Biochemist: The target is a RidA family protein from Hyphomicrobiales: MTGQAKVDDTLLADAAYLPGQVANLTRGASVTAQTNEILERINDMLLREGTDKSEIILANIWLRDLASFEEMNRVWGAWMPDGGTPRRATFEDKNLPPMCAVRIDVAASRKSGGRQIF

The starting binder is an antibody Fv: VH: EVQLVQSGAEVKKPGESLKISCKGSGYTFTSYWIGWVRQMPGKGLEWMGDIAPKNSFKTYSEKFKVQVTISADKSISTAYLQWSSLKASDTAMYYCARYANDDWGKSITGLDYWGQGTLVTVSS VL: DIVMTQTPLSLSVTPGQPASISCRSSQSLDYSADYSQLHWYLQKPGQSPQLLIYKVSNRYSGVPDRFSGSGSGTDFTLKISRVEAEDVGVYYCSQLTLLPETFGQGTKVEIK

Structure prediction before any mutation:
């Protein structure tokens, strides 16, 4: 869609990309609960990829209702480490899966020995 | 105090290489992205690209991505803009600038500190 | 690419009078709830640009309150309630909402 933050192949070439994470256990619960579940899963997935949330460079957040922005953002802000903030965009999507209020995509740089800076 | 100090003016001939620098001080260098902006003589501002020094993730304007290389050496808090073969049309002022961090949203936003600029003159 | 169009391109103002600069984007900047990444910069003669307003209406630290920003969608405005001699220079809007980042063509403000 035209309002989506544009991501092209050159931006993602060296990154771990985690598409469309939505709540499973907390569907129908508050935006806070759903956001916490999603971010916990993202943290675990990034660790399995050999990286972590401090390496996030891009995030897209989709809300069923933009009125939930402040609630979602409070959880996000508490979860993200200080410094090294990503490009982030937050959009409305009325067509999220049933009882899902939040969806989050992230890209993170890889920490593995592929490319080193000396 | 936050400063971005750029390398000095350059006078070059077409076909020569060049690497200009941007040294950040007064802040945690790896916590902020650095952008590069071109200003041709008498013209406006053009975004060239940027880099996240923490992990060297780079973003380029399509116009510039084959013309220049952006890099950083976080051990000396320095970002670089580099040409392998200069053209006369590269004559311009080049600024580095730091993206502010949006503390509420934990995301980057506008360019809050700018270097003094590096004038590059390319002539035969 | 999002084209940022500024009007007027030149503005001559009597000291103490208000000034207004328009910036229009070729696409809406309201798609992001992170408050539109629409920024205003001033480049004084012989100087580097400086950030005045970020995310439409937030004055950057140290920027006088005579500067204000407003707008939404495709239409944005920078206002100077009382122009002073130190306000001369070229004003640029920019957007960071979609890549590539783009600047308006600039508005030169002079004192008459």
């Amino acid at each position: 869609m035209t309002g989506q933050a544009k991501v092209d192949d050159t931006l993602l070439a060296d990154a771990a990309y985690l598409p469309g994470q939505v709540a499973n256990l907390t569907r129908g619960a508050s935006v806070t609960a759903q956001t916490n579940e999603i971010l916990e899963r993202i943290n675990d997935m990034l660790l399995r990829e050999g990286t972590d949330k401090s390496e996030i460079i891009l995030a897209n957040i989709w809300l069923r209702d933009l009125a939930s922005f402040e609630e979602m953002n409070r959880v996000w802000g508490a979860w993200m480490p200080d410094g090294g903030t990503p490009r982030r965009a937050t959009f409305e999507d009325k067509n999220l899966p049933p009882m899902c209020a939040v969806r989050i995509d992230v890209a993170a740089s890889r920490k593995s020995g592929g490319r080193q800076i000396f | 105090e936050v400063q971005l100090v750029q390398s000095g003016a350059e006078v070059k001939k077409p076909g020569e290489s060049l690497k200009i620098s941007c040294k950040g001080s007064g802040y945690t260098f790896t916590s902020y992205w650095i952008g590069w902006v071109r200003q041709m003589p008498g013209k406006g501002l053009e975004w060239m690209g940027d880099i996240a020094p923490k992990n060297s993730f780079k973003t380029y304007s399509e116009k510039f991505k084959v013309q220049v290389t952006i890099s950083a050496d976080k051990s000396i808090s320095t970002a670089y803009l580099q040409w392998s073969s200069l053209k006369a049309s590269d004559t311009a002022m080049y600024y580095c600038a730091r993206y502010a961090n949006d503390d509420w949203g934990k995301s980057i936003t506008g360019l809050d500190y700018w270097g003094q600029g590096t004038l590059v003159t390319v002539s035969s | 690419d999002i084209v940022m169009t500024q009007t007027p391109l030149s503005l001559s103002v009597t000291p103490g009078q208000p000034a207004s600069i328009s910036c229009r984007s070729s696409q809406s900047l309201d798609y992001s709830a992170d408050y539109s990444q629409l920024h205003w910069y001033l480049q004084k003669p012989g100087q580097s640009p400086q950030l005045l307003i970020y995310k439409v209406s937030n004055r950057y630290s140290g920027v006088p309150d005579r500067f204000s920003g407003s707008g939404s969608g495709t239409d944005f405005t920078l206002k100077i309630s009382r122009v002073e001699a130190e306000d001369v220079g070229v004003y640029y809007c920019s957007q960071l909402t979609l890549l590539p980042e783009t600047f308006g063509q600039g508005t030169k403000v002079e004192i008459k």

Where do they meet?

Structural biologist: VH CDR3 lies across the target's T85–R88 stretch and helical residues E70, N73 and W76. VH D50 and VL E101 form salt bridges with target R87, while VL CDR1 reaches target F69 and F91. Numbering is sequential along each chain, and residues without VH or VL belong to the target. Structures and outcomes alike come from computational prediction, not from experiment.

Biochemist: What does VH I108L do?

Structural biologist: The isoleucine, in CDR3, rests against T85 and R87 and shares a backbone hydrogen bond with P86. The mutant ranks worse and is dropped. It yields no reliable pose, suggesting that side-chain shape matters here beyond hydrophobicity.

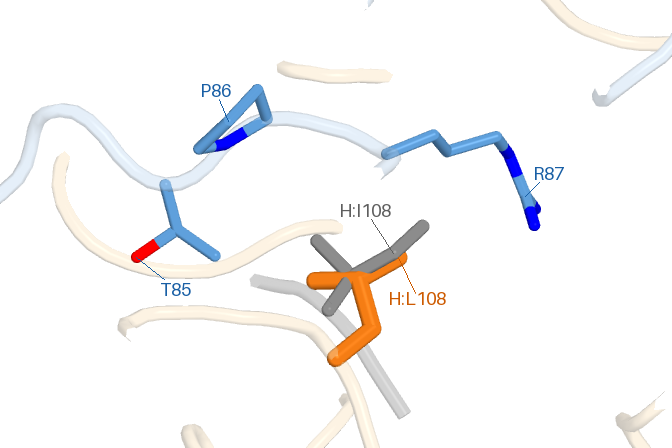
VH I108L beside T85, P86 and R87, with the old side chain gray, the new one orange and target residues blue. Only one of the repeated predictions is pictured each time, with dashes for its possible hydrogen bonds; a bond that most other predictions lack is treated as absent in the text.

Biochemist: And VL L29Y?

Structural biologist: This CDR1 leucine has no consistent target contact. Tyrosine is predicted to improve binding and enters the parent sequence. It makes no consistent contact either, and VH K106 loses its packing against W76, so the contacts leave the gain unexplained.

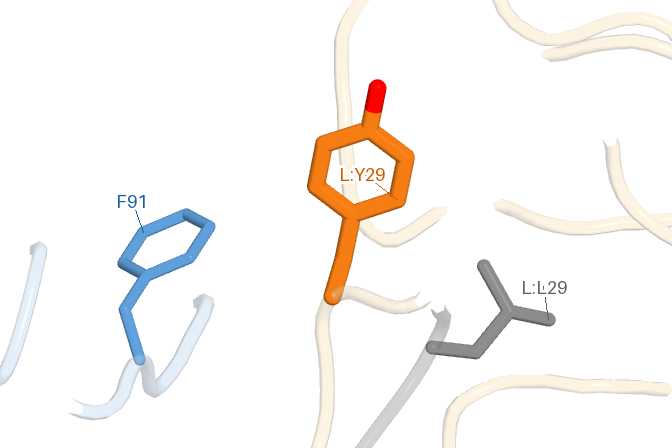
VL L29Y near F91, with the old binder superimposed on the new pose.

Biochemist: What about VH I108E with VL E101Q?

Structural biologist: The isoleucine lies along T85–R87, and the glutamate pairs with R87. This mutant ranks far worse and is discarded. No dependable pose emerges. Placing a charge at a packed position and removing a salt bridge could both contribute.

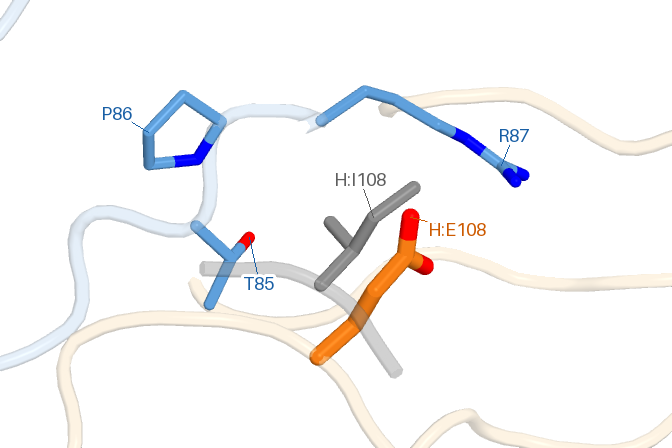
VH I108E beside T85, P86 and R87.

Biochemist: How does VH S31Y fare?

Structural biologist: The serine, in CDR1, hydrogen-bonds to G84, backbone to backbone. The ranking hardly moves, so serine stays. Tyrosine adds contact with G83 and keeps the bond, which probably needs no particular side chain.

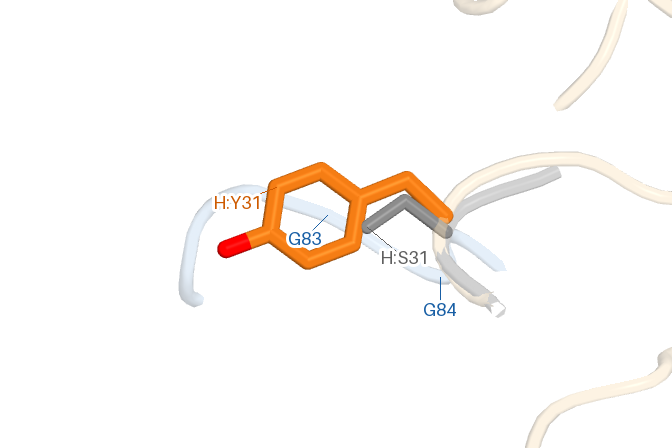
VH S31Y with G83 and G84.

Biochemist: And VL Y31W?

Structural biologist: In the parent sequence, this tyrosine only grazes L66 and T90. Predicted binding is about the same, and the mutation is left out. Tryptophan settles against L66 and F91, but that extra packing apparently adds little.

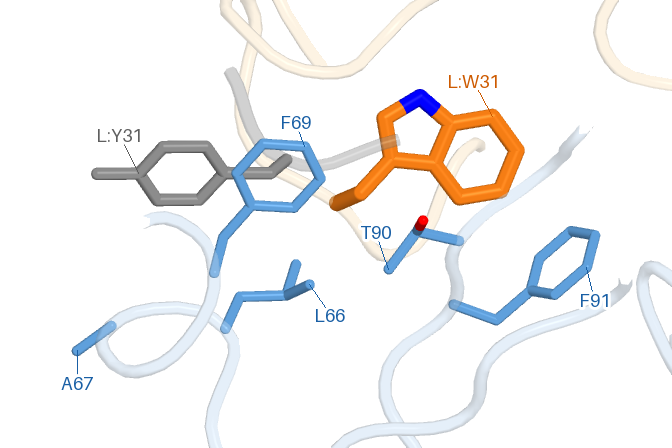
VL Y31W among L66, A67, F69, T90 and F91.

Biochemist: What happens with VH K106V?

Structural biologist: This CDR3 lysine touches G77 and M80 and forms a salt bridge with D82. The mutant ranks about level, so lysine remains. Valine contacts N73, W76 and R88 instead, perhaps offsetting the loss of both the bridge and the VH G105 bond to W76.

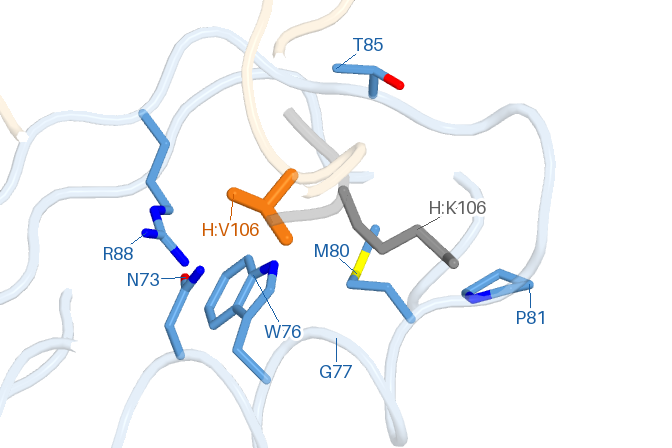
VH K106V near N73, W76, G77, M80 and R88.

Biochemist: What of VH D50W with VL E101S?

Structural biologist: These are the two acids that pair with R87. Replacing them is predicted to impair binding severely, so both stay. The mutant cannot be placed confidently. R87 presumably needs its countercharges, although tryptophan's bulk may also interfere.

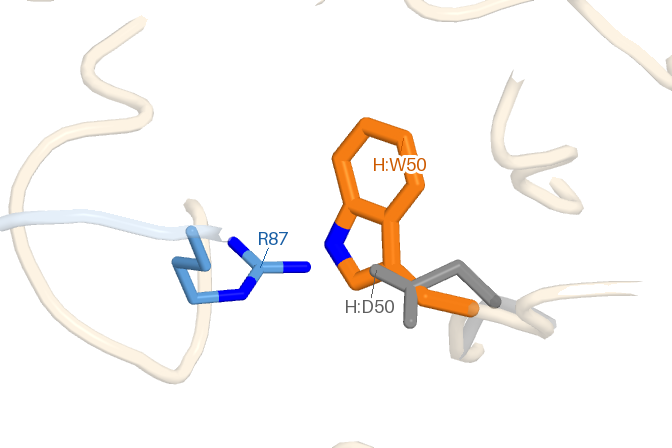
VH D50W beside R87, overlaid on the parent's pose.

Biochemist: And VH D50Y with VH F57Y?

Structural biologist: Both sit in CDR2, the aspartate bridging to R87 and the phenylalanine leaning on I57. The pair ranks far worse and is rejected. There is no trustworthy pose. I suspect the lost charge, but cannot separate it from the hydroxyl added at VH 57.

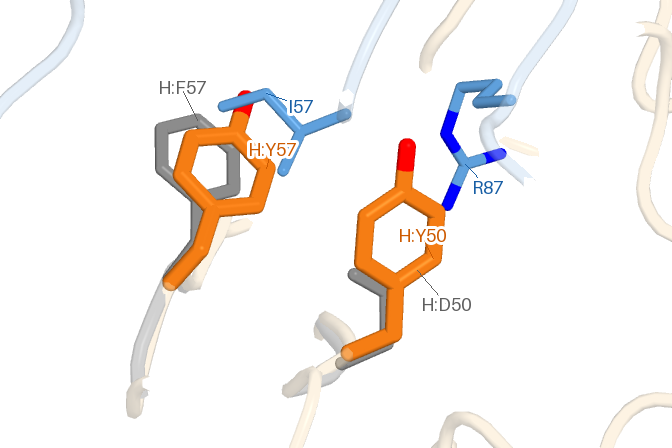
VH D50Y and VH F57Y with I57 and R87, overlaid on the parent's pose.

Biochemist: What does VL T97S change?

Structural biologist: This CDR3 threonine just brushes A89. The predicted effect is neutral, leaving the parent sequence unchanged. Serine skims G3, A89 and F91, seemingly exchanging one marginal fit for another.

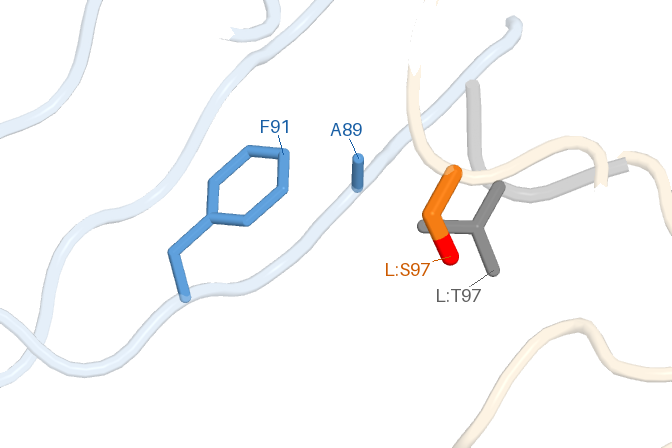
VL T97S near A89 and F91.

Biochemist: How about VH W33H with VH I108T?

Structural biologist: The CDR1 tryptophan contacts I57 and hydrogen-bonds to the T85 backbone, while the isoleucine presses against P86 and R87. The mutant ranks worse and is set aside. Both replacements keep the hydrogen bonds but lose the packing. Nonpolar bulk therefore seems useful, though either position could be responsible.

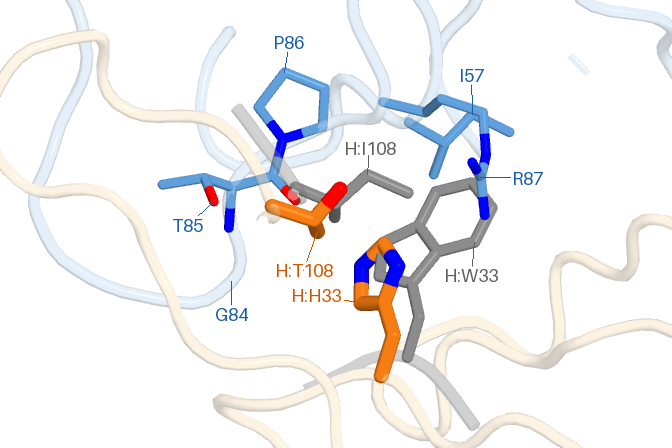
VH W33H and VH I108T beside I57 and G84–R87.

Biochemist: And VL E101R?

Structural biologist: That CDR3 glutamate forms a salt bridge with R87. Reversing its charge is predicted to impair binding greatly, so glutamate is retained. No convincing pose remains, plausibly because the two arginines repel. Here a single mutation shows how sensitive the position is.

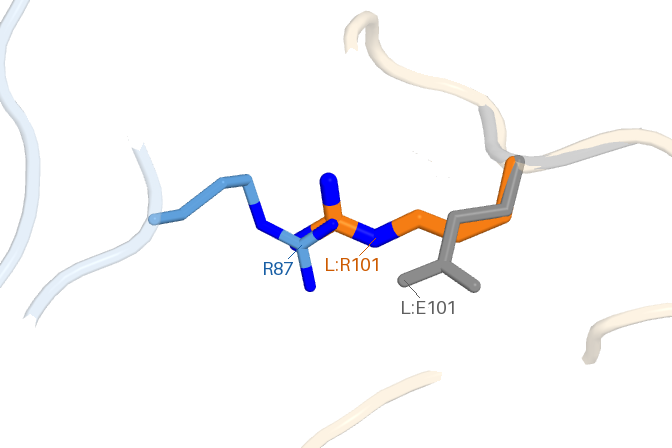
VL E101R beside R87, overlaid on the parent's pose.

Biochemist: What about VL D30L with VL T97Q?

Structural biologist: The aspartate has only a glancing contact with L66, as does the threonine with A89. This mutant ranks better and becomes the parent sequence. Leucine makes no lasting contact, whereas glutamine lies against A89 and F91 and hydrogen-bonds to the T90 backbone. VH F57 also gains packing. Glutamine's longer reach and amide offer a likely explanation, but neither mutation is tested alone.

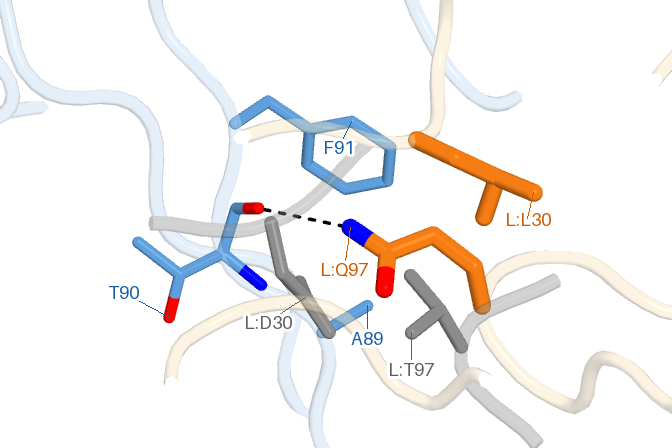
VL D30L and VL T97Q with A89, T90 and F91.

Biochemist: And VH W104G with VL Y35P?

Structural biologist: The tryptophan covers F69, E70 and N73, and the tyrosine meets L66 and F69. Together the mutations are predicted to impair binding, and neither is kept. Glycine loses the helix contacts, while proline touches L66, F69 and T90. VL D34 also comes close to E70, so lost packing and charge repulsion may both count.

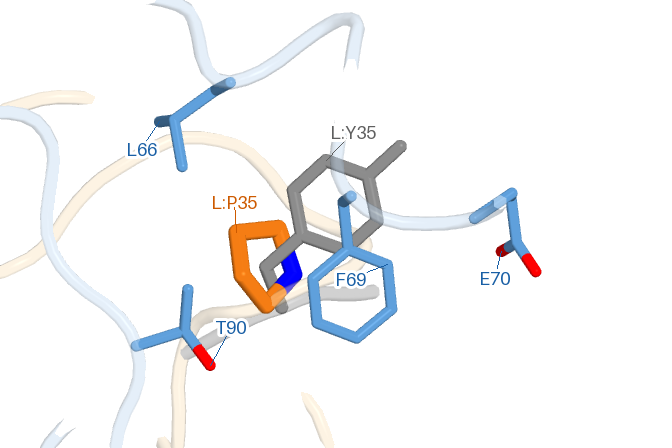
VL Y35P among L66, F69, E70 and T90.

Biochemist: How does VH I108P do?

Structural biologist: The isoleucine still lines T85–R87, its backbone bonded to P86. Proline ranks far worse and is rejected. The pose is uncertain, but proline lacks an amide hydrogen and restricts the backbone, which probably disrupts that pairing.

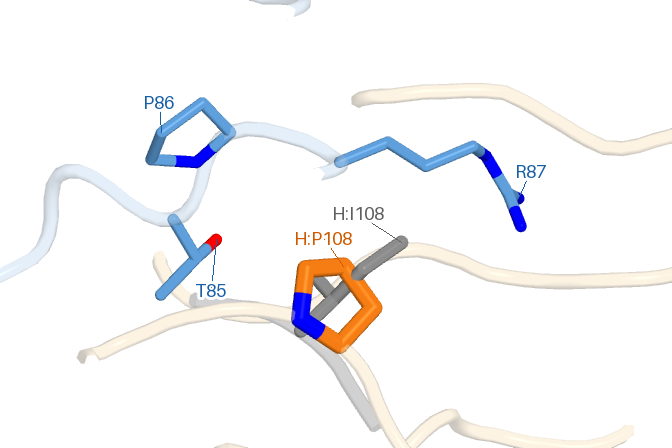
VH I108P beside T85, P86 and R87.

Biochemist: What of VH K106W with VL Y31N?

Structural biologist: The lysine engages W76, G77, M80 and D82, and the tyrosine now rests on L66 and F91. Predicted binding barely changes, so the parent sequence stands. Tryptophan lies against W76, G77 and M80 without the salt bridge, while asparagine only grazes L66 and E92. Both positions again look tolerant, although opposing effects could cancel.

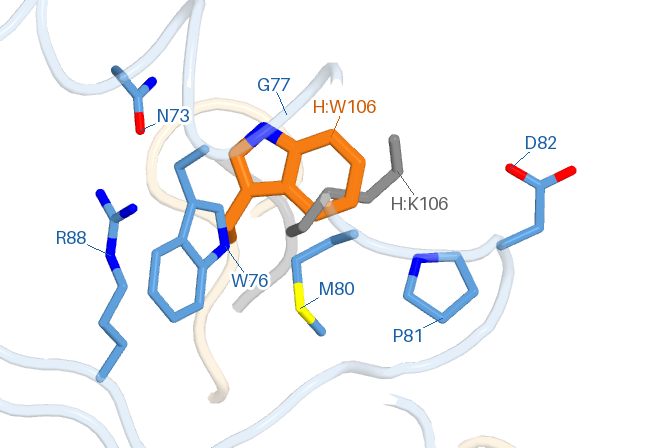
VH K106W near W76, G77, M80 and D82.

Biochemist: And VH G105L?

Structural biologist: This CDR3 glycine hydrogen-bonds through its backbone to W76 and R88. Leucine is predicted to improve binding and is carried forward. It preserves those bonds and adds packing against F69 and R88, probably filling space that glycine leaves empty.

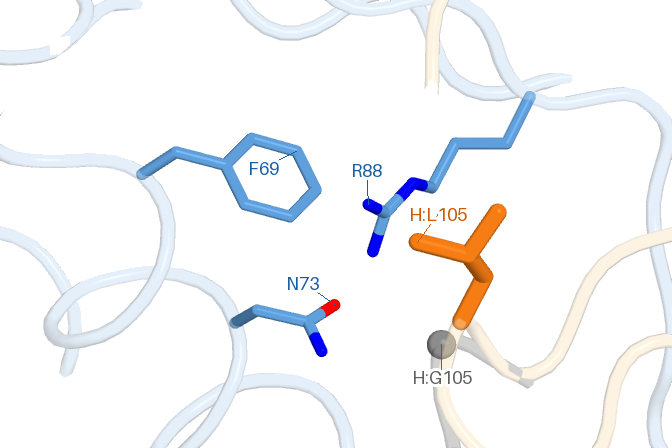
VH G105L with F69, N73 and R88.

Biochemist: Which design is best overall?

Structural biologist: The one carrying VH G105L, VL L29Y, VL D30L and VL T97Q: VH: EVQLVQSGAEVKKPGESLKISCKGSGYTFTSYWIGWVRQMPGKGLEWMGDIAPKNSFKTYSEKFKVQVTISADKSISTAYLQWSSLKASDTAMYYCARYANDDWLKSITGLDYWGQGTLVTVSS VL: DIVMTQTPLSLSVTPGQPASISCRSSQSYLYSADYSQLHWYLQKPGQSPQLLIYKVSNRYSGVPDRFSGSGSGTDFTLKISRVEAEDVGVYYCSQLQLLPETFGQGTKVEIK

It ranks far better than the start, though confidence in its predicted interface is moderate.

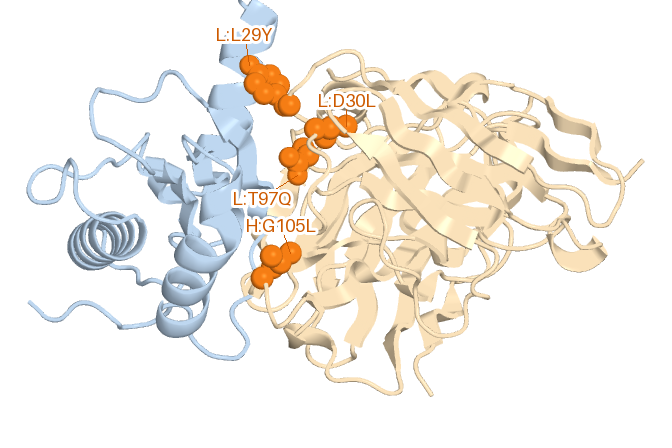
The final complex, with the target pale blue, the binder pale orange and the changed side chains as orange spheres.

Biochemist: So what does this target want from a binder?

Structural biologist: The predictions favor acids at VH 50 and VL 101 around R87, with VH W33 and VH I108 packing alongside and the latter's backbone paired with P86. Against the helical patch around F69, they favor hydrophobic bulk, as in VH W104 and VH L105. Glutamine at VL 97 appears to suit the A89–F91 strand, although the evidence for it, VH D50 and both tryptophans comes from double mutants. Tyrosine is preferred at VL 29 and touches F91 in the final model, while VH 31, VH 106 and VL 31 tolerate the replacements tried.

The predictions argue against removing or reversing the negative charge near R87, shrinking the packed aromatics, or replacing VH I108, even with leucine.